The target was late endosomal/lysosomal adaptor and MAPK and MTOR activator 5 from Pseudoalteromonadaceae, or possibly one domain of it.

Target sequence: MRIAHFNELTNVRSAAGSDADYDAISHQVARGVALLVESNGCYCVLRLDPDGLCVVCAAGKHLLKIAPCIVKLAVHHNAPSIIFHTRRPALARHLSAYNFKYEMTDKNGYLVFRMRSDDYGL

Starting minibinder sequence: NNDDDDAAFSEKNPNVSYEFHRPAEPSGVSPEERLREILSLIDFVRELLLAKLEATKGSPEAKAEFAEFEKAAAALLERHRKAHQ

Predicted structure:
Amino acid sequence: MRIAHFNELTNVRSAAGSDADYDAISHQVARGVALLVESNGCYCVLRLDPDGLCVVCAAGKHLLKIAPCIVKLAVHHNAPSIIFHTRRPALARHLSAYNFKYEMTDKNGYLVFRMRSDDYGL
Amino acid sequence: NNDDDDAAFSEKNPNVSYEFHRPAEPSGVSPEERLREILSLIDFVRELLLAKLEATKGSPEAKAEFAEFEKAAAALLERHRKAHQ
């Protein structure tokens, strides 16, 4: 896992939603609020929120290869949880080696999944 | 059974969108807290690269990767500093 250059942010455009959402993500990465990382062709935007390590968006290949690095990062920071929002229930099944639990559906129809720190050591 | 979703995660598909989508930045996080969080992320990546340098006995490839990391980390810290002046 490496810190990607800001000019690589377009690699997550397809996962960023609307133009307004992409602009918000772009401003967060530019301000150092969120981090653009890359591993094995998978690009992720990560942000440490008060409730945990958030996967803001991700695109590319090999999510299962970057996922262990994201868990290790959460351990390293002592994040209380790891969080993602998705409209794809199959993503949670694809991540079935991890103990992500459905928490709620947000106002935009995204399923919210959270893995709490007690479950990082699987 | 959701075979179309499984195909979406295939190694042969070069442009998979994972549709992780939480773009809204939380309120109430101070600039000092953001700096601490960025430094934690940078420190994590540094530890990974130092382990690679040790494992490869300082190979040219691992040294180049560490040099690129140092540039990326310095650029990130500078952007954060300017944004919060």

All structures and binding outcomes here are predictions drawn from modelled interfaces, and none was measured.

## Trial 1: R36F+E68F

R36F+E68F was worth a look because it left predicted binding about the same. In binder helix 2, F36 rested against target H77, which the arginine had only grazed. In helix 3, F68 reached target H5, where the glutamate had no steady partner. The new aromatic contacts apparently added little, and the starting design remained the running best.

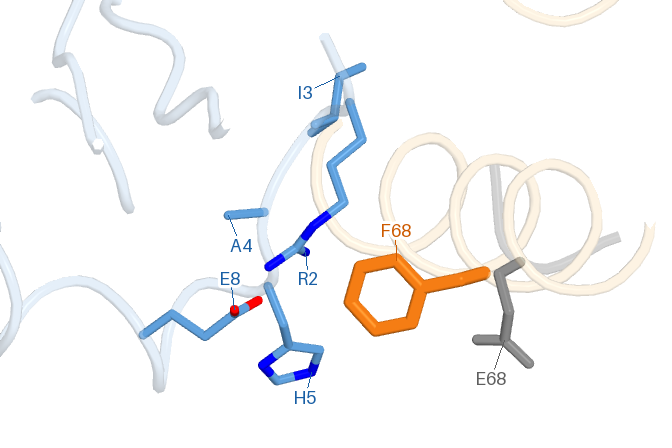
E68F near target I3, H5 and E8, with the old side chain gray, the new one orange and target residues blue. Each close-up shows one of several predicted models, with close polar atoms joined by dashes; only those that persist from model to model count as bonds in the text.

## Trial 2: R79W+H80W

The predicted outcome for R79W+H80W, against the running best, was a large loss. In helix 3, binder R79 had hydrogen-bonded to the backbone of target A30, while binder H80 brushed target R31 and G32. The mutant could not be placed reliably, so excess bulk and a lost hydrogen bond were only possible explanations. The pair was dropped.

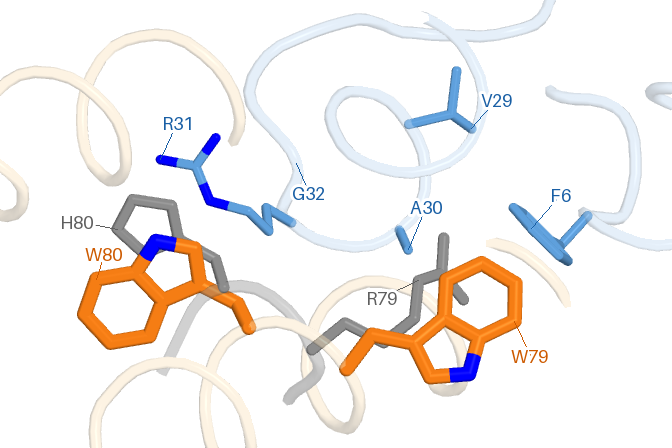
R79W+H80W near target F6, A30, R31 and G32.

## Trial 3: E19F+H80F

If E19F+H80F were made, the prediction went, binding would probably improve. In binder strand 1, F19 gave up the glutamate's salt bridge to target R87 and only skimmed target A15, V56, C57 and H85. Binder F80 settled onto target G32, where the absence of a side chain can let a ring approach the backbone. Nearby, binder R79 and H84 gained packing against target F6 and R31, respectively. A snugger helix 3 may have helped, but neither mutation was tested alone. Both entered the running best.

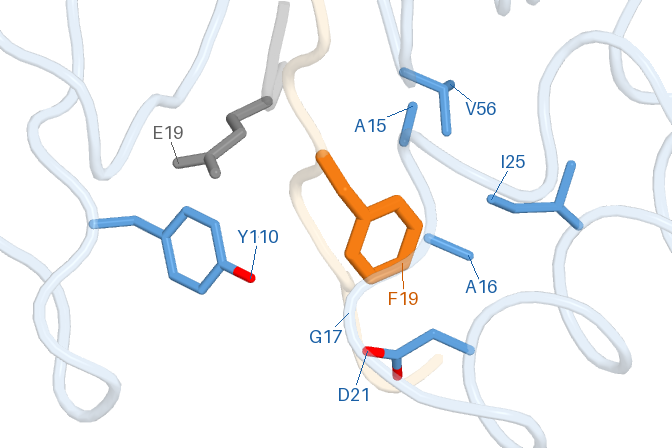
E19F near target A15, D21, V56 and Y110.

## Trial 4: R34I

R34I deserved attention because it sharply impaired predicted binding. In helix 2, binder R34 had lain against target V33 and hydrogen-bonded to the backbone of target L48, despite the like charge of target R47 nearby. Isoleucine kept only the V33 contact. Its side chain cannot donate a hydrogen bond, which suggested that this version of the binder relied on that link. Arginine stayed.

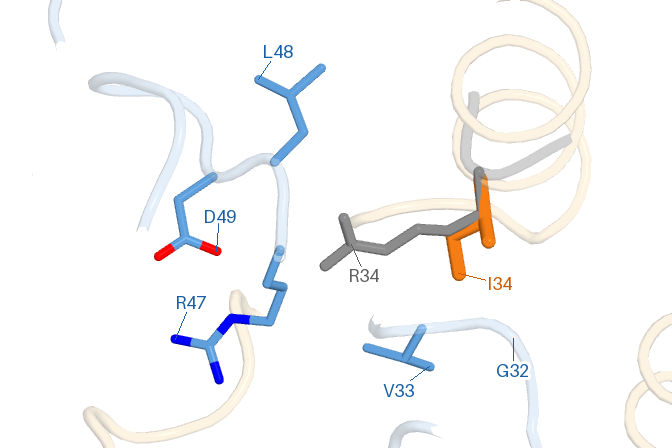
R34I near target V33, R47 and L48.

## Trial 5: K71V

For K71V, the predicted result against the running best was a wash. The lysine in binder helix 3 had scarcely reached target H5, and the shorter valine found no lasting partner. The position seemed peripheral, and the mutation was not kept.

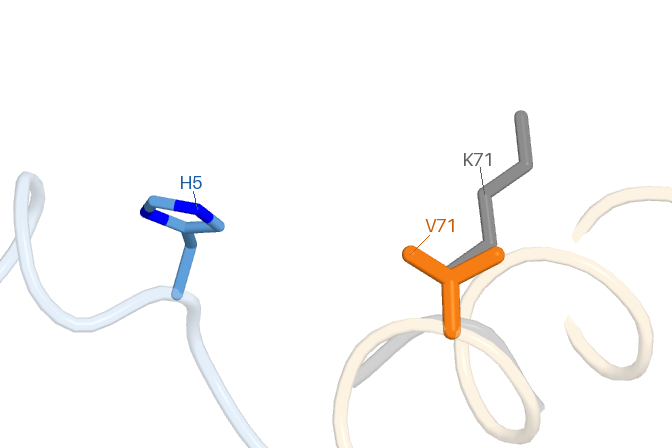
K71V near target H5.

## Trial 6: F44S

With F44S, binding was expected to be essentially untouched. In helix 2, binder F44 had spread across target M1, K72, L73 and H76, whereas serine reached only H76. Binder I38 and I42 gained contacts with target A34 and L35, respectively, perhaps offsetting the missing ring. The running best was unchanged.

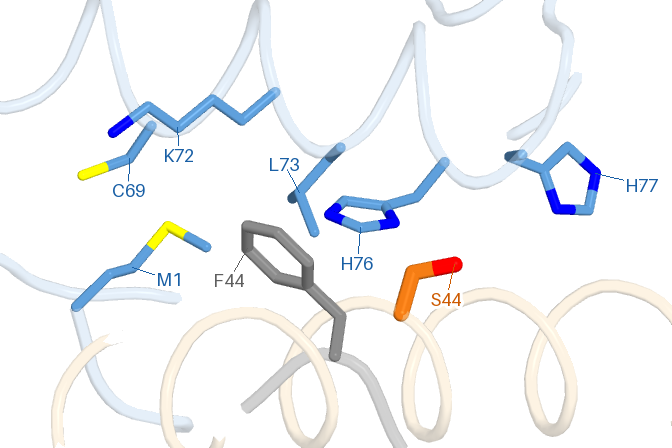
F44S near target M1, K72, L73 and H76.

## Trial 7: R34V

R34V merited a look because it greatly weakened predicted binding. No trustworthy placement emerged, so the new contacts were unknown. Like isoleucine, valine is β-branched and cannot replace the arginine's hydrogen bond to the backbone of target L48, a plausible liability in this background. It was discarded.

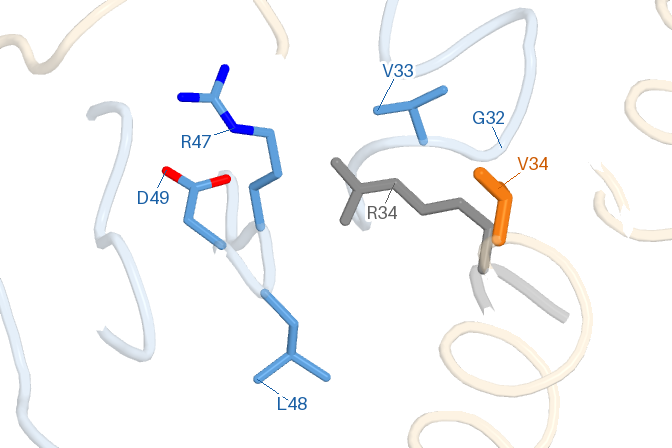
R34V near target V33, R47 and L48.

## Trial 8: F44H

The predicted outcome for F44H, compared with the running best, was a gain. Histidine traded the phenylalanine's contacts with target M1, K72 and L73 for packing and a hydrogen bond with target H77, while staying against H76. The binder also shifted, and its strand 1 gained contacts with target V55, C57 and T86. A polar ring may have suited this histidine-lined patch better than phenylalanine or the small serine, though the shift blurred the cause. F44H was carried forward.

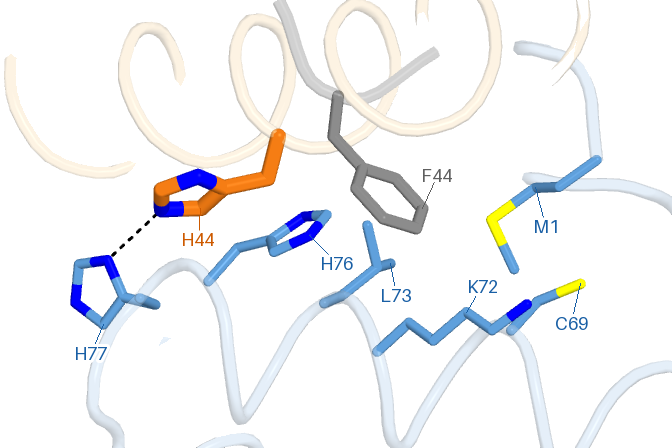
F44H near target K72, L73, H76 and H77.

## Trial 9: N15A

Making N15A was predicted to compromise binding severely. This binder loop position only grazed target G60 and K61 with either side chain, so its own contacts did not explain the loss. Elsewhere, binder S17 and H21 lost hydrogen bonds to target S14 and D21, respectively, while other strand contacts formed. Asparagine can adopt backbone shapes that alanine disfavors, and may have supported the loop leading into the strand. It was retained.

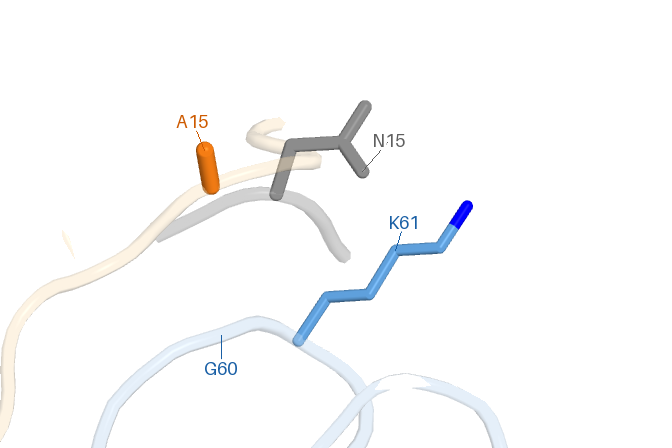
N15A near target G60 and K61.

## Trial 10: E37F

E37F was worth examining because it improved predicted binding. The glutamate in binder helix 2 had touched just target L48. Phenylalanine nestled among target L35, L48, L53 and L73, and also met R47 and H77. Burying a charge among leucines is costly, so a nonpolar ring probably fitted this pocket better in both chemistry and shape. E37F joined the running best.

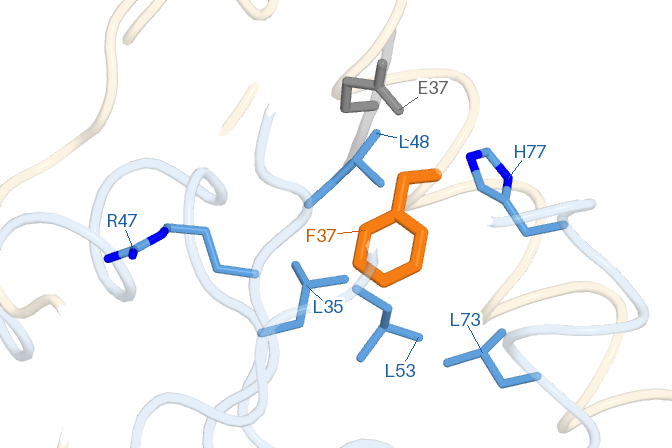
E37F near target L35, L48, L53 and L73.

## Trial 11: D5S+S40N

Against the running best, D5S+S40N came out about even in predicted binding. In binder helix 1, serine lost the aspartate's salt bridge to target R88, although the backbone of binder D3 picked up a hydrogen bond to that arginine. In helix 2, binder N40 preserved the serine's hydrogen bond to target H77 and leaned on H76. The exchanges seemed to balance, and neither mutation was kept.

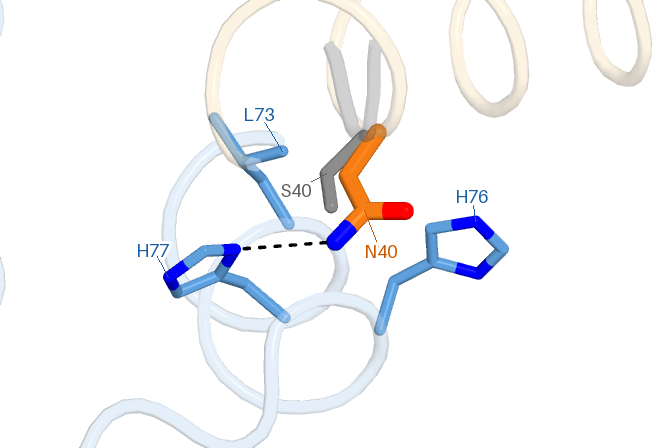
S40N near target L73, H76 and H77.

## Trial 12: R22Y+E25D

If R22Y+E25D were made, modelled binding would hardly move. In the loop after strand 1, binder R22 had formed salt bridges with target D49 and D51, close to the positive R114. Tyrosine instead hydrogen-bonded to target D51 and lay against H85 and V112. Shortening binder E25 to aspartate cost its salt bridge to target R31 and its packing with Q28 and V33. These salt bridges thus appeared replaceable, but the pair was not adopted.

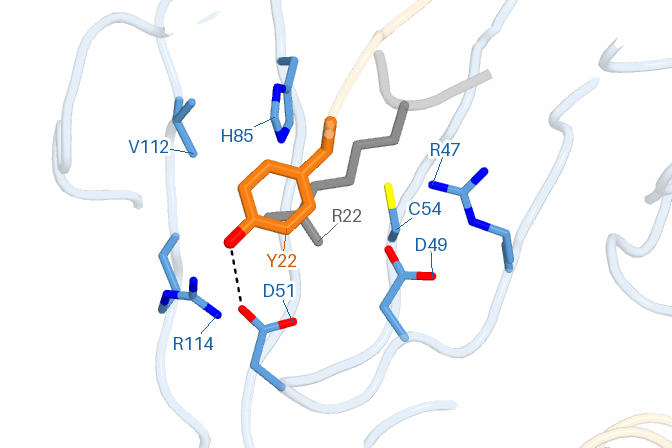
R22Y near target D49, D51, H85, V112 and R114.

## Trial 13: E11D+H21A

E11D+H21A was of interest because it made little difference to predicted binding. Binder loop residue D11 maintained the glutamate's hydrogen bond to target H62. In strand 1, binder H21 had by now only glancing contact with the target, so alanine, which touched target Y110, probably sacrificed little. The running best stood.

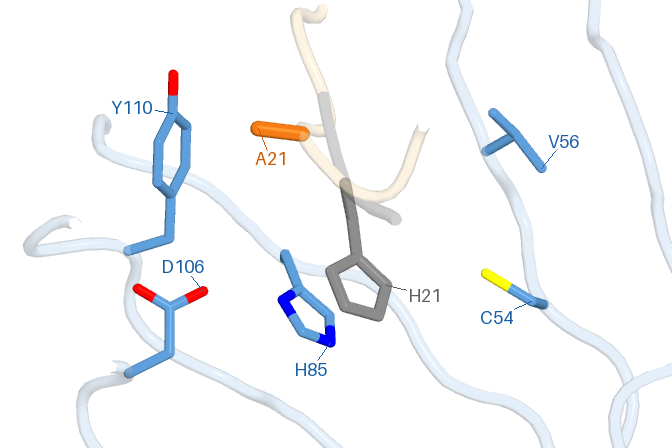
H21A near target V56, H85, D106 and Y110.

## Trial 14: H21F+I42F

The computed outcome for H21F+I42F, relative to the running best, was a wash. Binder F21 made a backbone hydrogen bond with target V56, an interaction that needs no aromatic ring. In helix 2, binder F42 firmed up the isoleucine's faint contact with target I3. The added bulk brought no evident benefit and was left out.

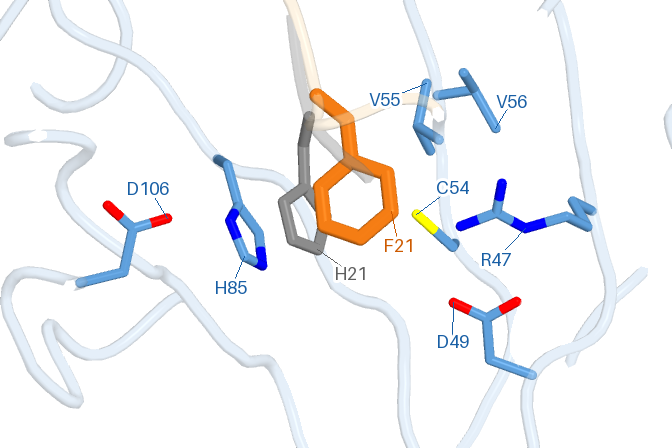
H21F near target C54, V56 and H85.

## Trial 15: F19S+R34W

With F19S+R34W, binding was expected to suffer badly. Serine lost the contact between binder F19 and target C57. Binder W34 spread over target G32 through L35, R47 and L48, replacing the arginine's hydrogen bonds to the V33 and L48 backbone with a bond to G32. Binder loop residues E25 and P26 also lost contacts. Tryptophan may have crowded that loop, but its effect could not be separated from the serine's. Both were rejected.

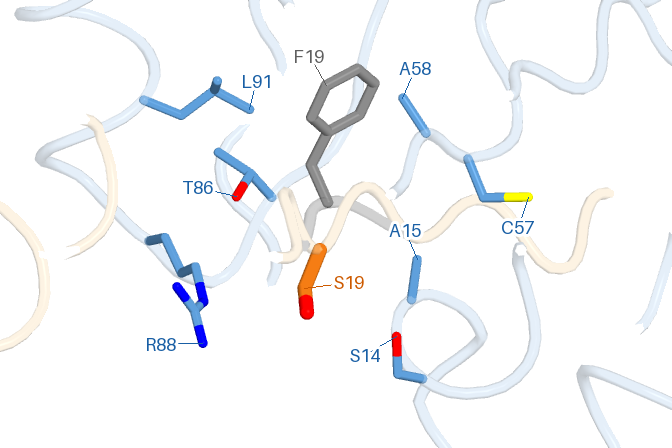
F19S near target A15, C57 and T86.

## Trial 16: R34I

R34I was worth a second look because this time it left predicted binding about level. Isoleucine again kept the contact with target V33 and lost the arginine's hydrogen bonding to the target backbone. Since trial 4, the binder had acquired F44H and E37F. Binder F37, seated against target L48, may have secured helix 2 enough to make that bonding dispensable, although no trial isolated this. The mutation was not kept.

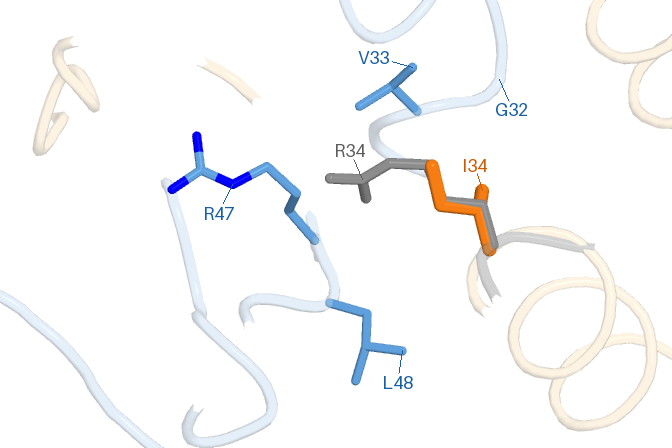
R34I near target G32, V33, R47 and L48.

## The final design

The overall best was E19F+E37F+F44H+H80F, which had a confidently modelled interface and far better predicted binding than the start.

Final sequence: NNDDDDAAFSEKNPNVSYFFHRPAEPSGVSPEERLRFILSLIDHVRELLLAKLEATKGSPEAKAEFAEFEKAAAALLERFRKAHQ

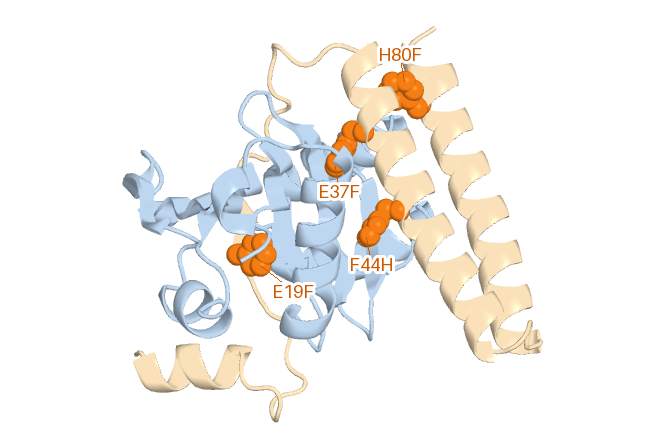
The final complex, with the target pale blue, the binder pale orange and the side chains of E19F+E37F+F44H+H80F as orange spheres.

## What this target wants

The predictions favored a binder whose helix 2 placed a nonpolar ring at position 37, among target L35, L48, L53 and L73. They also favored histidine at binder position 44, although it finally lay against target K72 and L73 without its earlier hydrogen bond. Phenylalanines at binder positions 19 and 80, beside target C57 and G32, were favored as a pair.

Asparagine at binder position 15 was worth preserving despite its faint contacts. Arginines at binder positions 34 and 79, which hydrogen-bonded to the target backbone, were the safer choices, while binder positions 5, 21, 22, 25 and 71 tolerated the changes tried.

The predictions argued against alanine at binder position 15 and against the tryptophan-bearing pairs R79W+H80W and F19S+R34W. They also disfavored β-branched side chains at binder position 34, where isoleucine became tolerable only with F37 and H44 already in place.